Researcher: The target is 4a-hydroxytetrahydrobiopterin dehydratase from Flavobacteriales: MSTSKGWSEEQGRLRKELNFKNFEMAVDYINKVAQLAEQHNHHPKIINTYNQVNLELWTHDENAITELDWKLAKAIDELDVNFE

The starting antibody Fv, numbered sequentially along each chain, heavy (HC) and light (LC), is: VH: EVQLQQSGAELVKPGASVKLSCKASGYTFTDHHMHWVKQRPGRGLEWIGRIRPSDGKTKYNLKFKSKATLTVDKPSSTAYMQLSSLTSEDSAVYYCARARRYFVHSPEYWGQGTTLTVSS VL: QAVVTQESALTTSPGETVTLTCRSSTGAIGPNIIANWVQEKPRHLFTGLIGGDDLRFPGVPARFSGSLIGNKAALTITGAQTEDEAIYFCALAHKGLIVFGGGTKLTVL

Computed backbone of the complex, before any changes:
Amino acid sequence: MSTSKGWSEEQGRLRKELNFKNFEMAVDYINKVAQLAEQHNHHPKIINTYNQVNLELWTHDENAITELDWKLAKAIDELDVNFE
Amino acid sequence: EVQLQQSGAELVKPGASVKLSCKASGYTFTDHHMHWVKQRPGRGLEWIGRIRPSDGKTKYNLKFKSKATLTVDKPSSTAYMQLSSLTSEDSAVYYCARARRYFVHSPEYWGQGTTLTVSS
Amino acid sequence: QAVVTQESALTTSPGETVTLTCRSSTGAIGPNIIANWVQEKPRHLFTGLIGGDDLRFPGVPARFSGSLIGNKAALTITGAQTEDEAIYFCALAHKGLIVFGGGTKLTVL
């Protein structure tokens, strides 16, 4: 069972936590996020521990959240709907 | 209420410099980027650059990099733009525009504009 | 440097839906480009409408919406009002640099 929480705005970062049934599903999700990141030329911090994936988005040269982070977050959220 | 009060009209000679001001009120000055925009009479807009008030970090349109210098004074919540080596091409209305927090590329509130006339 | 192109003028009537478009000379507006919309009313009254492609700023009427359509950014006014008569500028941000379009004069008759 895959579960996710919405994006939280914490310390200048957008953060999202997802839990998957197993490691293979978590890695599949990471690969889809990576494809979006390349399309956007905007790359999240991705932390994976077994079935858990934590995403952090911010714009490095602004050291802050910008519109680019929100655009990528929206695209990533559409994966959540389609993945399940 | 967010307000951006710009300095009054300027009439200056070619070759001089001028420093335009934009006093912000109604919000936390250091939380929002400030943009500067040029408008020639009756025509479109040119983006000059932006400044992050918290640390003074700037980004400029390459066209204006040697013309404009953006600064801030945090205690007075005031943004400044200095224009150097003025020519008739610099005659325009200049605006400051505050971005929404976290939407640093999206000017939201605009000042009333400052008219600059460069005349010999 | 990119040129950002908008319709020079459009005419609509109260209650109609009108769409203003914005395109870049360098091609399609990809996901790494941010579109913004600004309204200019008489006496240099500028108001931001849309940021981040589709985020309506607080206080902007719900009839205004932003989107990306194929190669272009679009501002749609659903049910235009007479007070919407104004000049509308799009601005495209790429790598932190912003380029404004020439503006579209919208007439509401």
């Amino acid at each position: 069972m895959s579960t996710s929480k919405g994006w939280s705005e914490e310390q200048g970062r957008l953060r999202k936590e997802l839990n998957f049934k197993n490691f293979e599903m978590a890695v599949d999700y990471i690969n889809k996020v990576a494809q979006l990141a390349e399309q956007h030329n905007h790359h999240p911090k991705i932390i994976n521990t077994y079935n858990q994936v934590n995403l952090e988005l911010w714009t490095h040269d602004e050291n802050a959240i910008t519109e680019l982070d929100w655009k990528l977050a929206k695209a990533i959220d559409e994966l959540d709907v389609n993945f399940e | 209420e967010v307000q951006l009060q710009q300095s009054g009209a300027e009439l200056v000679k070619p070759g001089a410099s001028v420093k335009l001001s934009c006093k912000a009120s109604g919000y936390t000055f250091t939380d929002h980027h400030m943009h500067w925009v040029k408008q020639r009479p009756g025509r479109g807009l040119e983006w000059i650059g932006r400044i992050r008030p918290s640390d003074g970090k700037t980004k400029y349109n390459l066209k204006f990099k040697s013309k404009a210098t953006l600064t801030v004074d945090k205690p007075s919540s005031t943004a400044y733009m200095q224009l150097s080596s003025l020519t008739s091409e610099d005659s325009a209305v200049y605006y400051c525009a505050r971005a929404r927090r976290y939407f640093v590329h999206s000017p939201e509130y605009w000042g009333q504009g400052t008219t600059l006339t460069v005349s010999s | 440097q990119a040129v950002v192109t908008q319709e020079s003028a459009l005419t609509t009537s109260p209650g109609e839906t009108v769409t203003l478009t914005c395109r870049s000379s360098t091609g399609a507006i990809g996901p790494n480009i941010i579109a913004n919309w600004v309204q200019e009313k008489p006496r240099h009254l500028f108001t931001g409408l849309i940021g981040g492609d589709d985020l309506r700023f607080p206080g902007v009427p719900a009839r205004f919406s932003g989107s990306l359509i194929g190669n272009k950014a679009a501002l749609t006014i659903t049910g235009a009002q007479t007070e919407d008569e104004a000049i509308y500028f799009c601005a495209l941000a790429h790598k932190g640099l912003i380029v404004f379009g020439g503006g579209t004069k919208l007439t509401v008759l």

Modeller: All structures and binding outcomes here are computed predictions, with no measurements behind them.

Researcher: In the first trial, would one expect HC H105->F to bind less well than the starting design?

Modeller: No, better binding is predicted. Phenylalanine gives up histidine's side-chain hydrogen bond to target E67 but keeps the backbone one, and its packing spreads to target E62, T66 and L68. That broader contact probably outweighs the lost bond. This becomes the parent sequence.

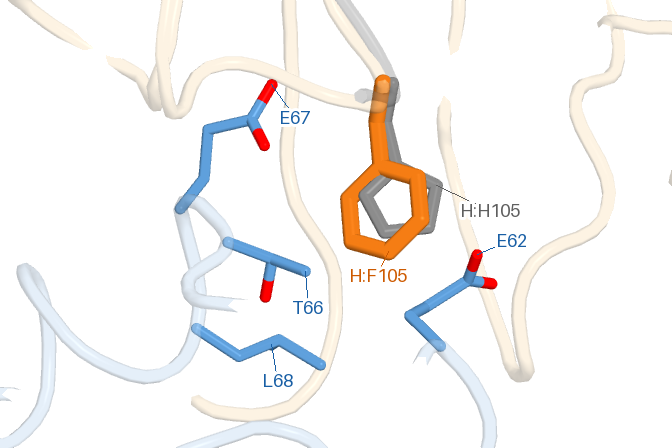
HC H105->F beside target E62, T66, E67 and L68, with the old side chain gray, the new one orange and target residues blue. Here and below, any dashes link polar atoms that lie close in one sampled model; a bond that most other predictions lack is treated as absent in the text.

Researcher: Do LC N32->Q and G52->L weaken or strengthen the grip?

Modeller: They strengthen it, in the prediction. LC G52 only grazes target E67, whereas leucine rests against E67 and K71, plausibly using the nonpolar stems of these charged side chains. LC Q32 stays peripheral, like the asparagine. Neither mutation is isolated, and both join the parent sequence.

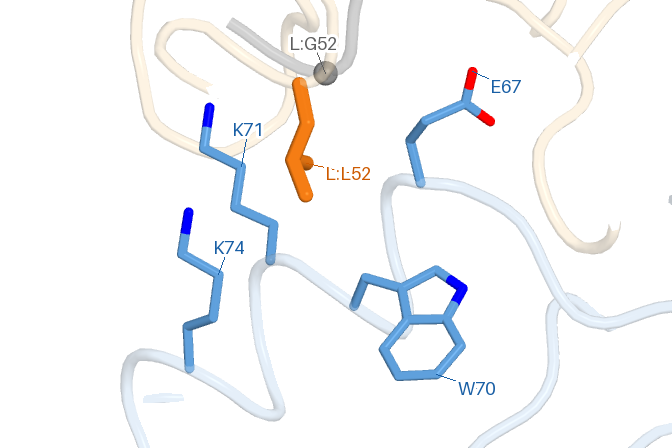
LC G52->L with target E67, W70, K71 and K74.

Researcher: True or false: LC I34->F would favor binding.

Modeller: False; predicted binding is far worse. The ring touches target E67 and L68 as isoleucine does, but HC F105 loses contact with target L68. This suggests crowding where the two antibody chains meet the same helix.

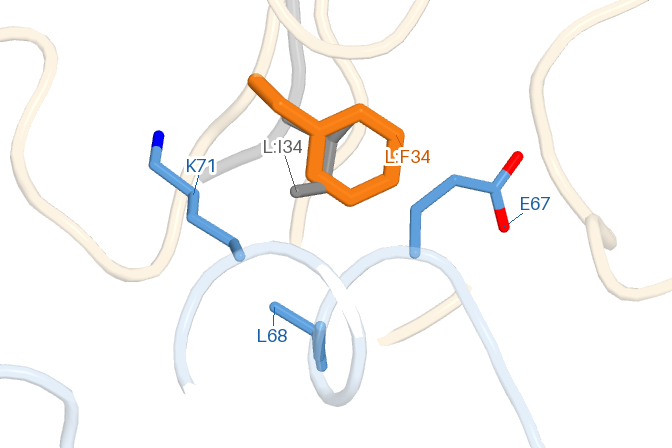
LC I34->F with target E67, L68 and K71.

Researcher: Is binding better after HC R50->K with LC D53->F and D54->G, or not?

Modeller: It is predicted to be much worse, with no reliable bound arrangement. The original residues form salt bridges to target E62, K71 and K74, respectively. Removing two acids opposite lysines is a likely cause, though shortening the arginine may contribute.

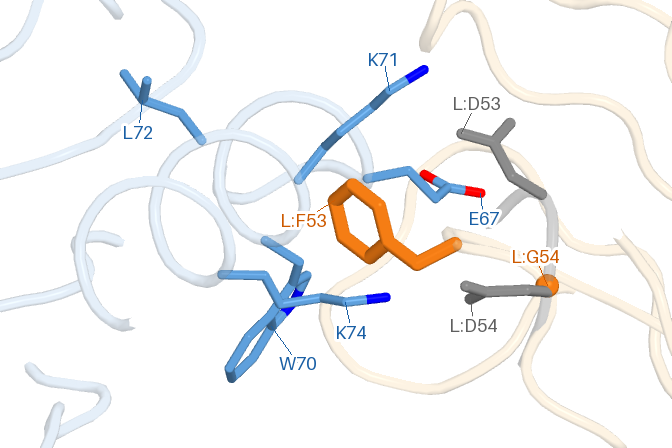
LC D53->F and D54->G laid onto the parent's pose, near target K71 and K74.

Researcher: Would HC Y102->F, V104->P and F105->H disrupt binding?

Modeller: No, modelled binding looks about the same. HC F102 preserves tyrosine's packing against target E9, I65 and W70. Proline, lacking an amide hydrogen, loses the backbone bond to target E67 but still touches T66. Histidine trades packing on target L68 for a hydrogen bond to E67, and HC R101 gains a salt bridge to target E9. Gains and losses may cancel; the parent sequence stays.

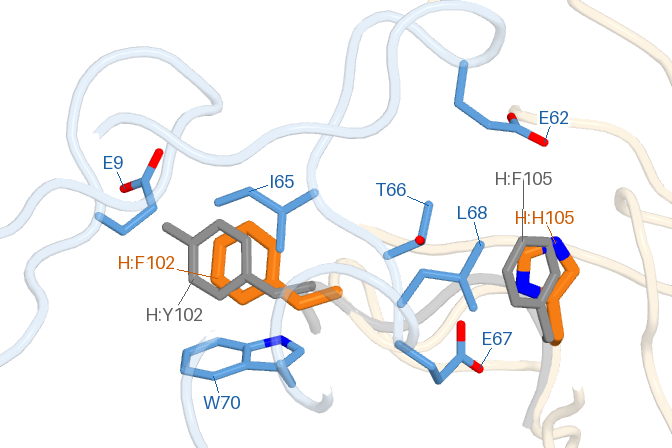
HC Y102->F and F105->H with target E9, I65, E67, L68 and W70.

Researcher: Would HC F105->R with LC D53->W strengthen the grip?

Modeller: No, the predicted grip is far weaker, and the binder cannot be placed with confidence. Arginine puts charge where phenylalanine covers target L68, while tryptophan removes the acid paired with target K71. Either could be responsible.

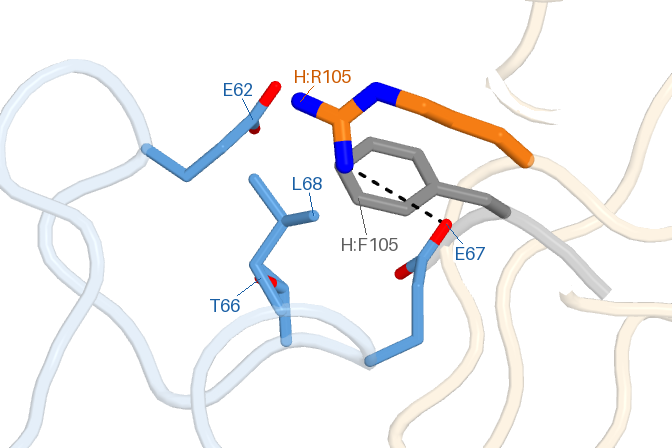
HC F105->R with target E62, T66, E67 and L68.

Researcher: Would one anticipate poorer binding from HC R50->F and V104->R with LC G96->L?

Modeller: Yes, much poorer binding is expected. HC position 50 loses its salt bridge to target E62. HC R104 keeps valine's contacts and adds bridges to target D61 and E62, but neighboring HC F105 comes away from target T66 and L68. The new charge pairs apparently cannot compensate. LC position 96 makes no lasting contact either way.

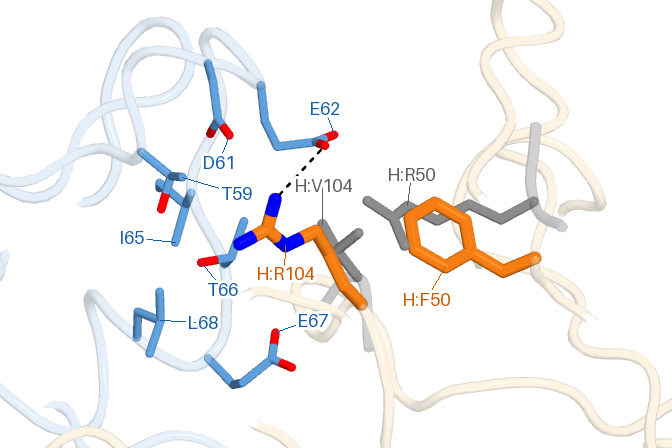
HC V104->R and R50->F with target D61, E62, T66 and E67.

Researcher: Does LC I34->R loosen or tighten the hold?

Modeller: It loosens the predicted hold greatly, leaving no dependable pose. Isoleucine sits against target E67 and L68. Despite the nearby acid, a long cation probably fits badly there, especially with target K71 close by.

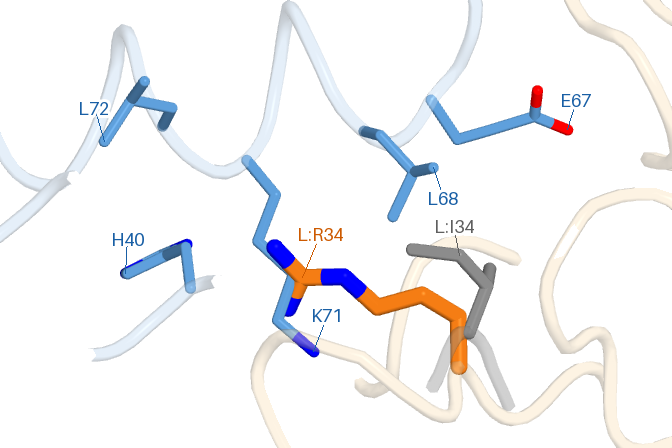
LC I34->R laid onto the parent's pose, near target E67, L68 and K71.

Researcher: True or false: HC Y102->W with LC L52->N and D53->F would favor binding.

Modeller: False; computed binding falls sharply, and the new contacts are uncertain. The mutations enlarge the ring beside target I65 and W70, make the residue against E67 and K71 polar, and remove the salt bridge to K71. Their effects cannot be separated.

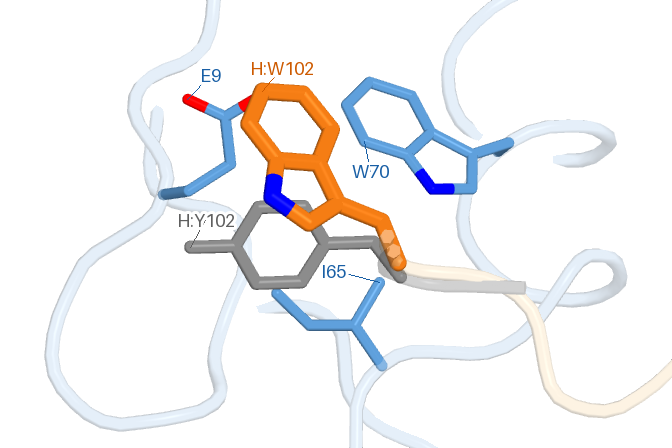
HC Y102->W laid onto the parent's pose, near target E9, I65 and W70.

Researcher: Is binding better after HC S106->V with LC P31->I and L52->F?

Modeller: No, it is predicted to be far worse. Valine lacks the hydroxyl that serine offers target E67. LC positions 31 and 33 lose their backbone bonds to target K71, and LC I34 leaves target L68. LC F52 adds contact with target W70, seemingly too little to offset these losses.

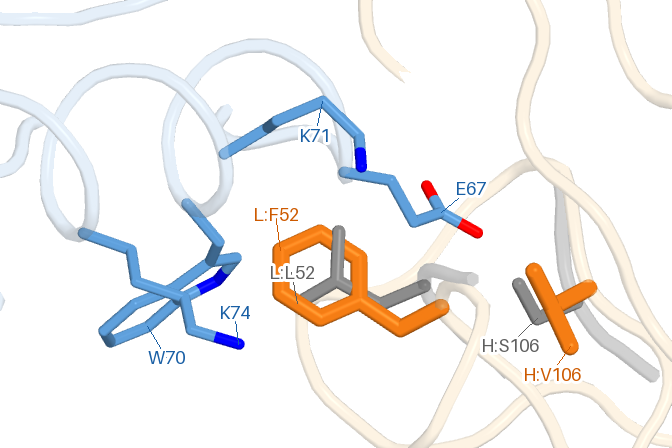
LC L52->F and HC S106->V with target E67, W70, K71 and K74.

Researcher: Would LC P31->Q alone disrupt binding?

Modeller: Yes, predicted binding is weaker. Glutamine still lies against target Q39 and H40, but the backbone bond to K71 goes. Although LC Q32 gains a bond to target Q39, HC Y102 loses its packing on target I65 and W70. Proline's rigidity may help seat the binder.

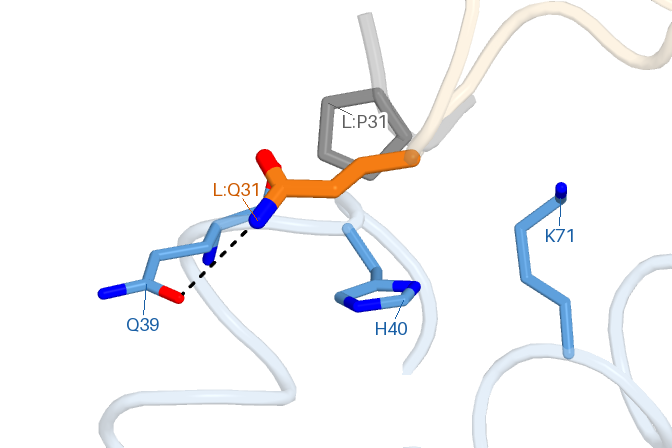
LC P31->Q with target Q39, H40 and K71.

Researcher: Would LC P31->S and I34->Y strengthen the grip?

Modeller: No, the modelled grip weakens greatly, and no convincing pose emerges. The pair removes the proline beside target Q39 and H40 and puts a ring beside E67 and L68. The single mutations at these positions suggest that both could hurt.

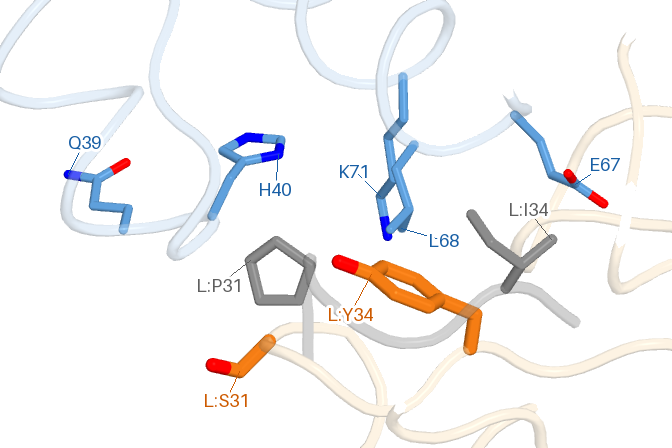
LC I34->Y and P31->S with target Q39, H40, E67 and L68.

Researcher: Would one expect HC F103->S with LC L52->Q to bind less well than the parent sequence?

Modeller: Yes, far weaker binding is expected, with the placement unresolved. In the parent sequence, HC F103 covers target E67 and W70, and LC L52 covers target E67 and K71. Polar replacements probably sacrifice hydrophobic packing along this helix.

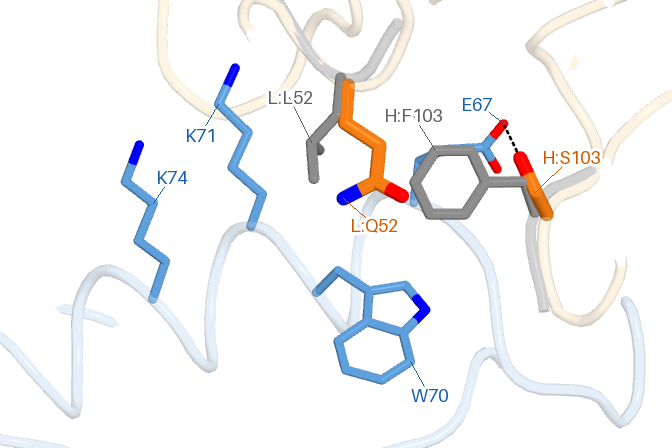
LC L52->Q and HC F103->S with target E67, W70, K71 and K74.

Researcher: Do HC K59->R and R100->Y with LC G30->T weaken or strengthen the grip?

Modeller: They strengthen the predicted grip greatly. Neither original HC residue has a steady contact. Now HC R59 forms a salt bridge with target E62, perhaps helped by its broad guanidinium group, and HC Y100 hydrogen-bonds to the backbone of target M1. HC R101 also pairs with target E9, while LC position 30 still only brushes target K71. No mutation can take sole credit, and all three enter the parent sequence.

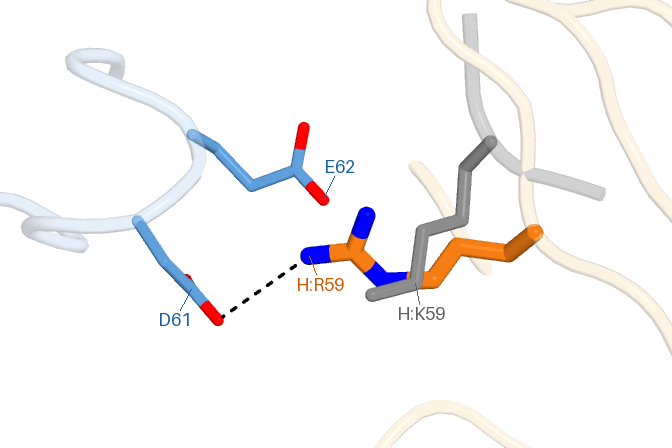
HC K59->R with target D61 and E62.

Researcher: True or false: HC Y102->P would favor binding over this parent sequence.

Modeller: False; predicted binding is worse. Tyrosine hydrogen-bonds to target E9 and W70 and leans on E9 and I65. Proline touches only target W70, presumably because it lacks the reach and polar groups.

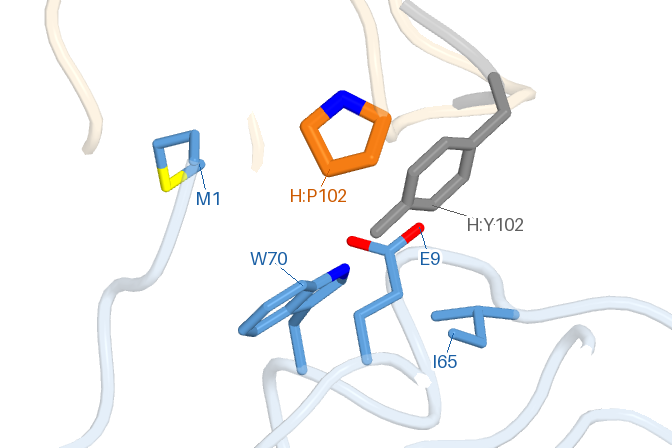
HC Y102->P with target M1, E9, I65 and W70.

Researcher: Is binding better after HC R52->K, V104->Y and S106->N, or not?

Modeller: It is computed to be much worse, without a trustworthy pose. HC R52 holds both the backbone and side chain of target E62, which lysine may not manage. The compact HC V104 and S106 meet target T66 and E67, where larger replacements could strain the backbone bonds.

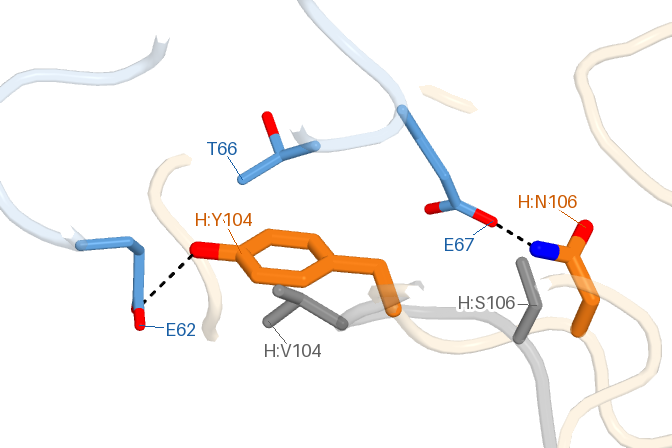
HC V104->Y and S106->N with target E62, T66 and E67.

Researcher: Would HC Y102->I disrupt binding?

Modeller: Yes, severely, according to the prediction. Isoleucine keeps contact with target I65 but loses E9 and W70. Since phenylalanine reaches all three in an earlier trial, the ring may matter more than the hydroxyl. The contacts do not clearly explain why the drop is larger than with proline.

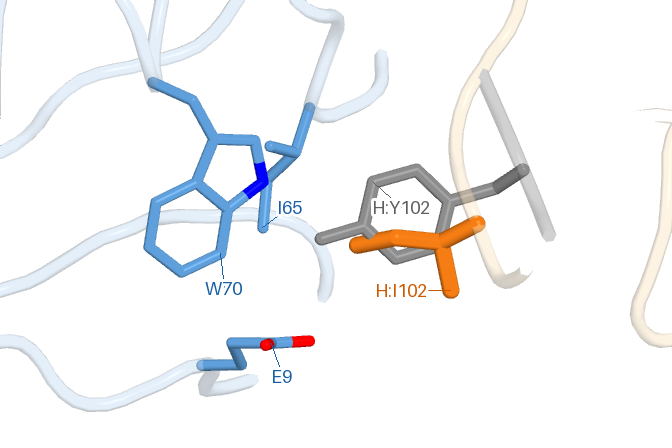
HC Y102->I with target E9, I65 and W70.

Researcher: Would HC Y100->H with LC P31->G strengthen the grip?

Modeller: No, the expected grip is far weaker. Histidine loses the bond to target M1, and glycine gives up proline's packing against target Q39 and H40. HC R101 and Y102 also lose their polar links to target E9, suggesting a disturbance beyond the mutated residues.

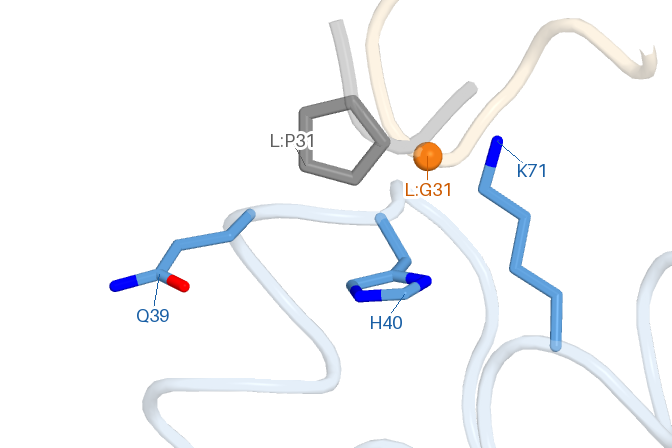
LC P31->G with target Q39, H40 and K71.

Researcher: Which design is best overall?

Modeller: The one carrying HC K59->R, R100->Y and H105->F with LC G30->T, N32->Q and G52->L. It has a confidently modelled interface and far better predicted binding than the start: VH: EVQLQQSGAELVKPGASVKLSCKASGYTFTDHHMHWVKQRPGRGLEWIGRIRPSDGKTRYNLKFKSKATLTVDKPSSTAYMQLSSLTSEDSAVYYCARAYRYFVFSPEYWGQGTTLTVSS VL: QAVVTQESALTTSPGETVTLTCRSSTGAITPQIIANWVQEKPRHLFTGLIGLDDLRFPGVPARFSGSLIGNKAALTITGAQTEDEAIYFCALAHKGLIVFGGGTKLTVL

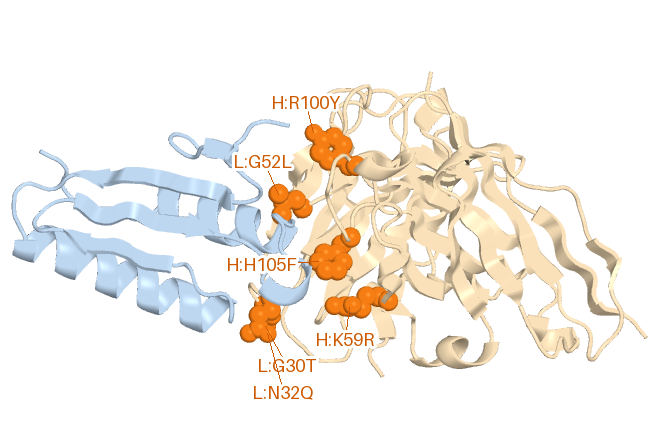
The whole final complex, with the target pale blue, the binder pale orange and side chains that differ from the start as orange spheres.

Researcher: What does this target want from a binder?

Modeller: The predictions favor hydrogen bonds surrounded by well-fitted nonpolar side chains on the target helix from E67 to K74. The backbones of HC V104, F105 and S106, plus the serine hydroxyl, hold target E67. Aromatic HC F103 and F105 and aliphatic LC I34 and L52 pack around it, reaching target L68, W70 and K71.

They also favor complementary charges: arginines at HC 50, 52 and 59 around target E62, HC R101 at target E9, and LC D53 and D54 opposite target K71 and K74. At the edges, they favor HC Y100 at target M1, a tyrosine or possibly phenylalanine at HC 102, and proline at LC 31.

The clearest things to avoid, from single mutations, are aromatic or cationic bulk at LC 34, glutamine at LC 31, and loss of the aromatic ring at HC 102. Combined mutations also argue, less specifically, against removing the salt bridges, enlarging HC 104 or 106, or making HC 103 and LC 52 polar.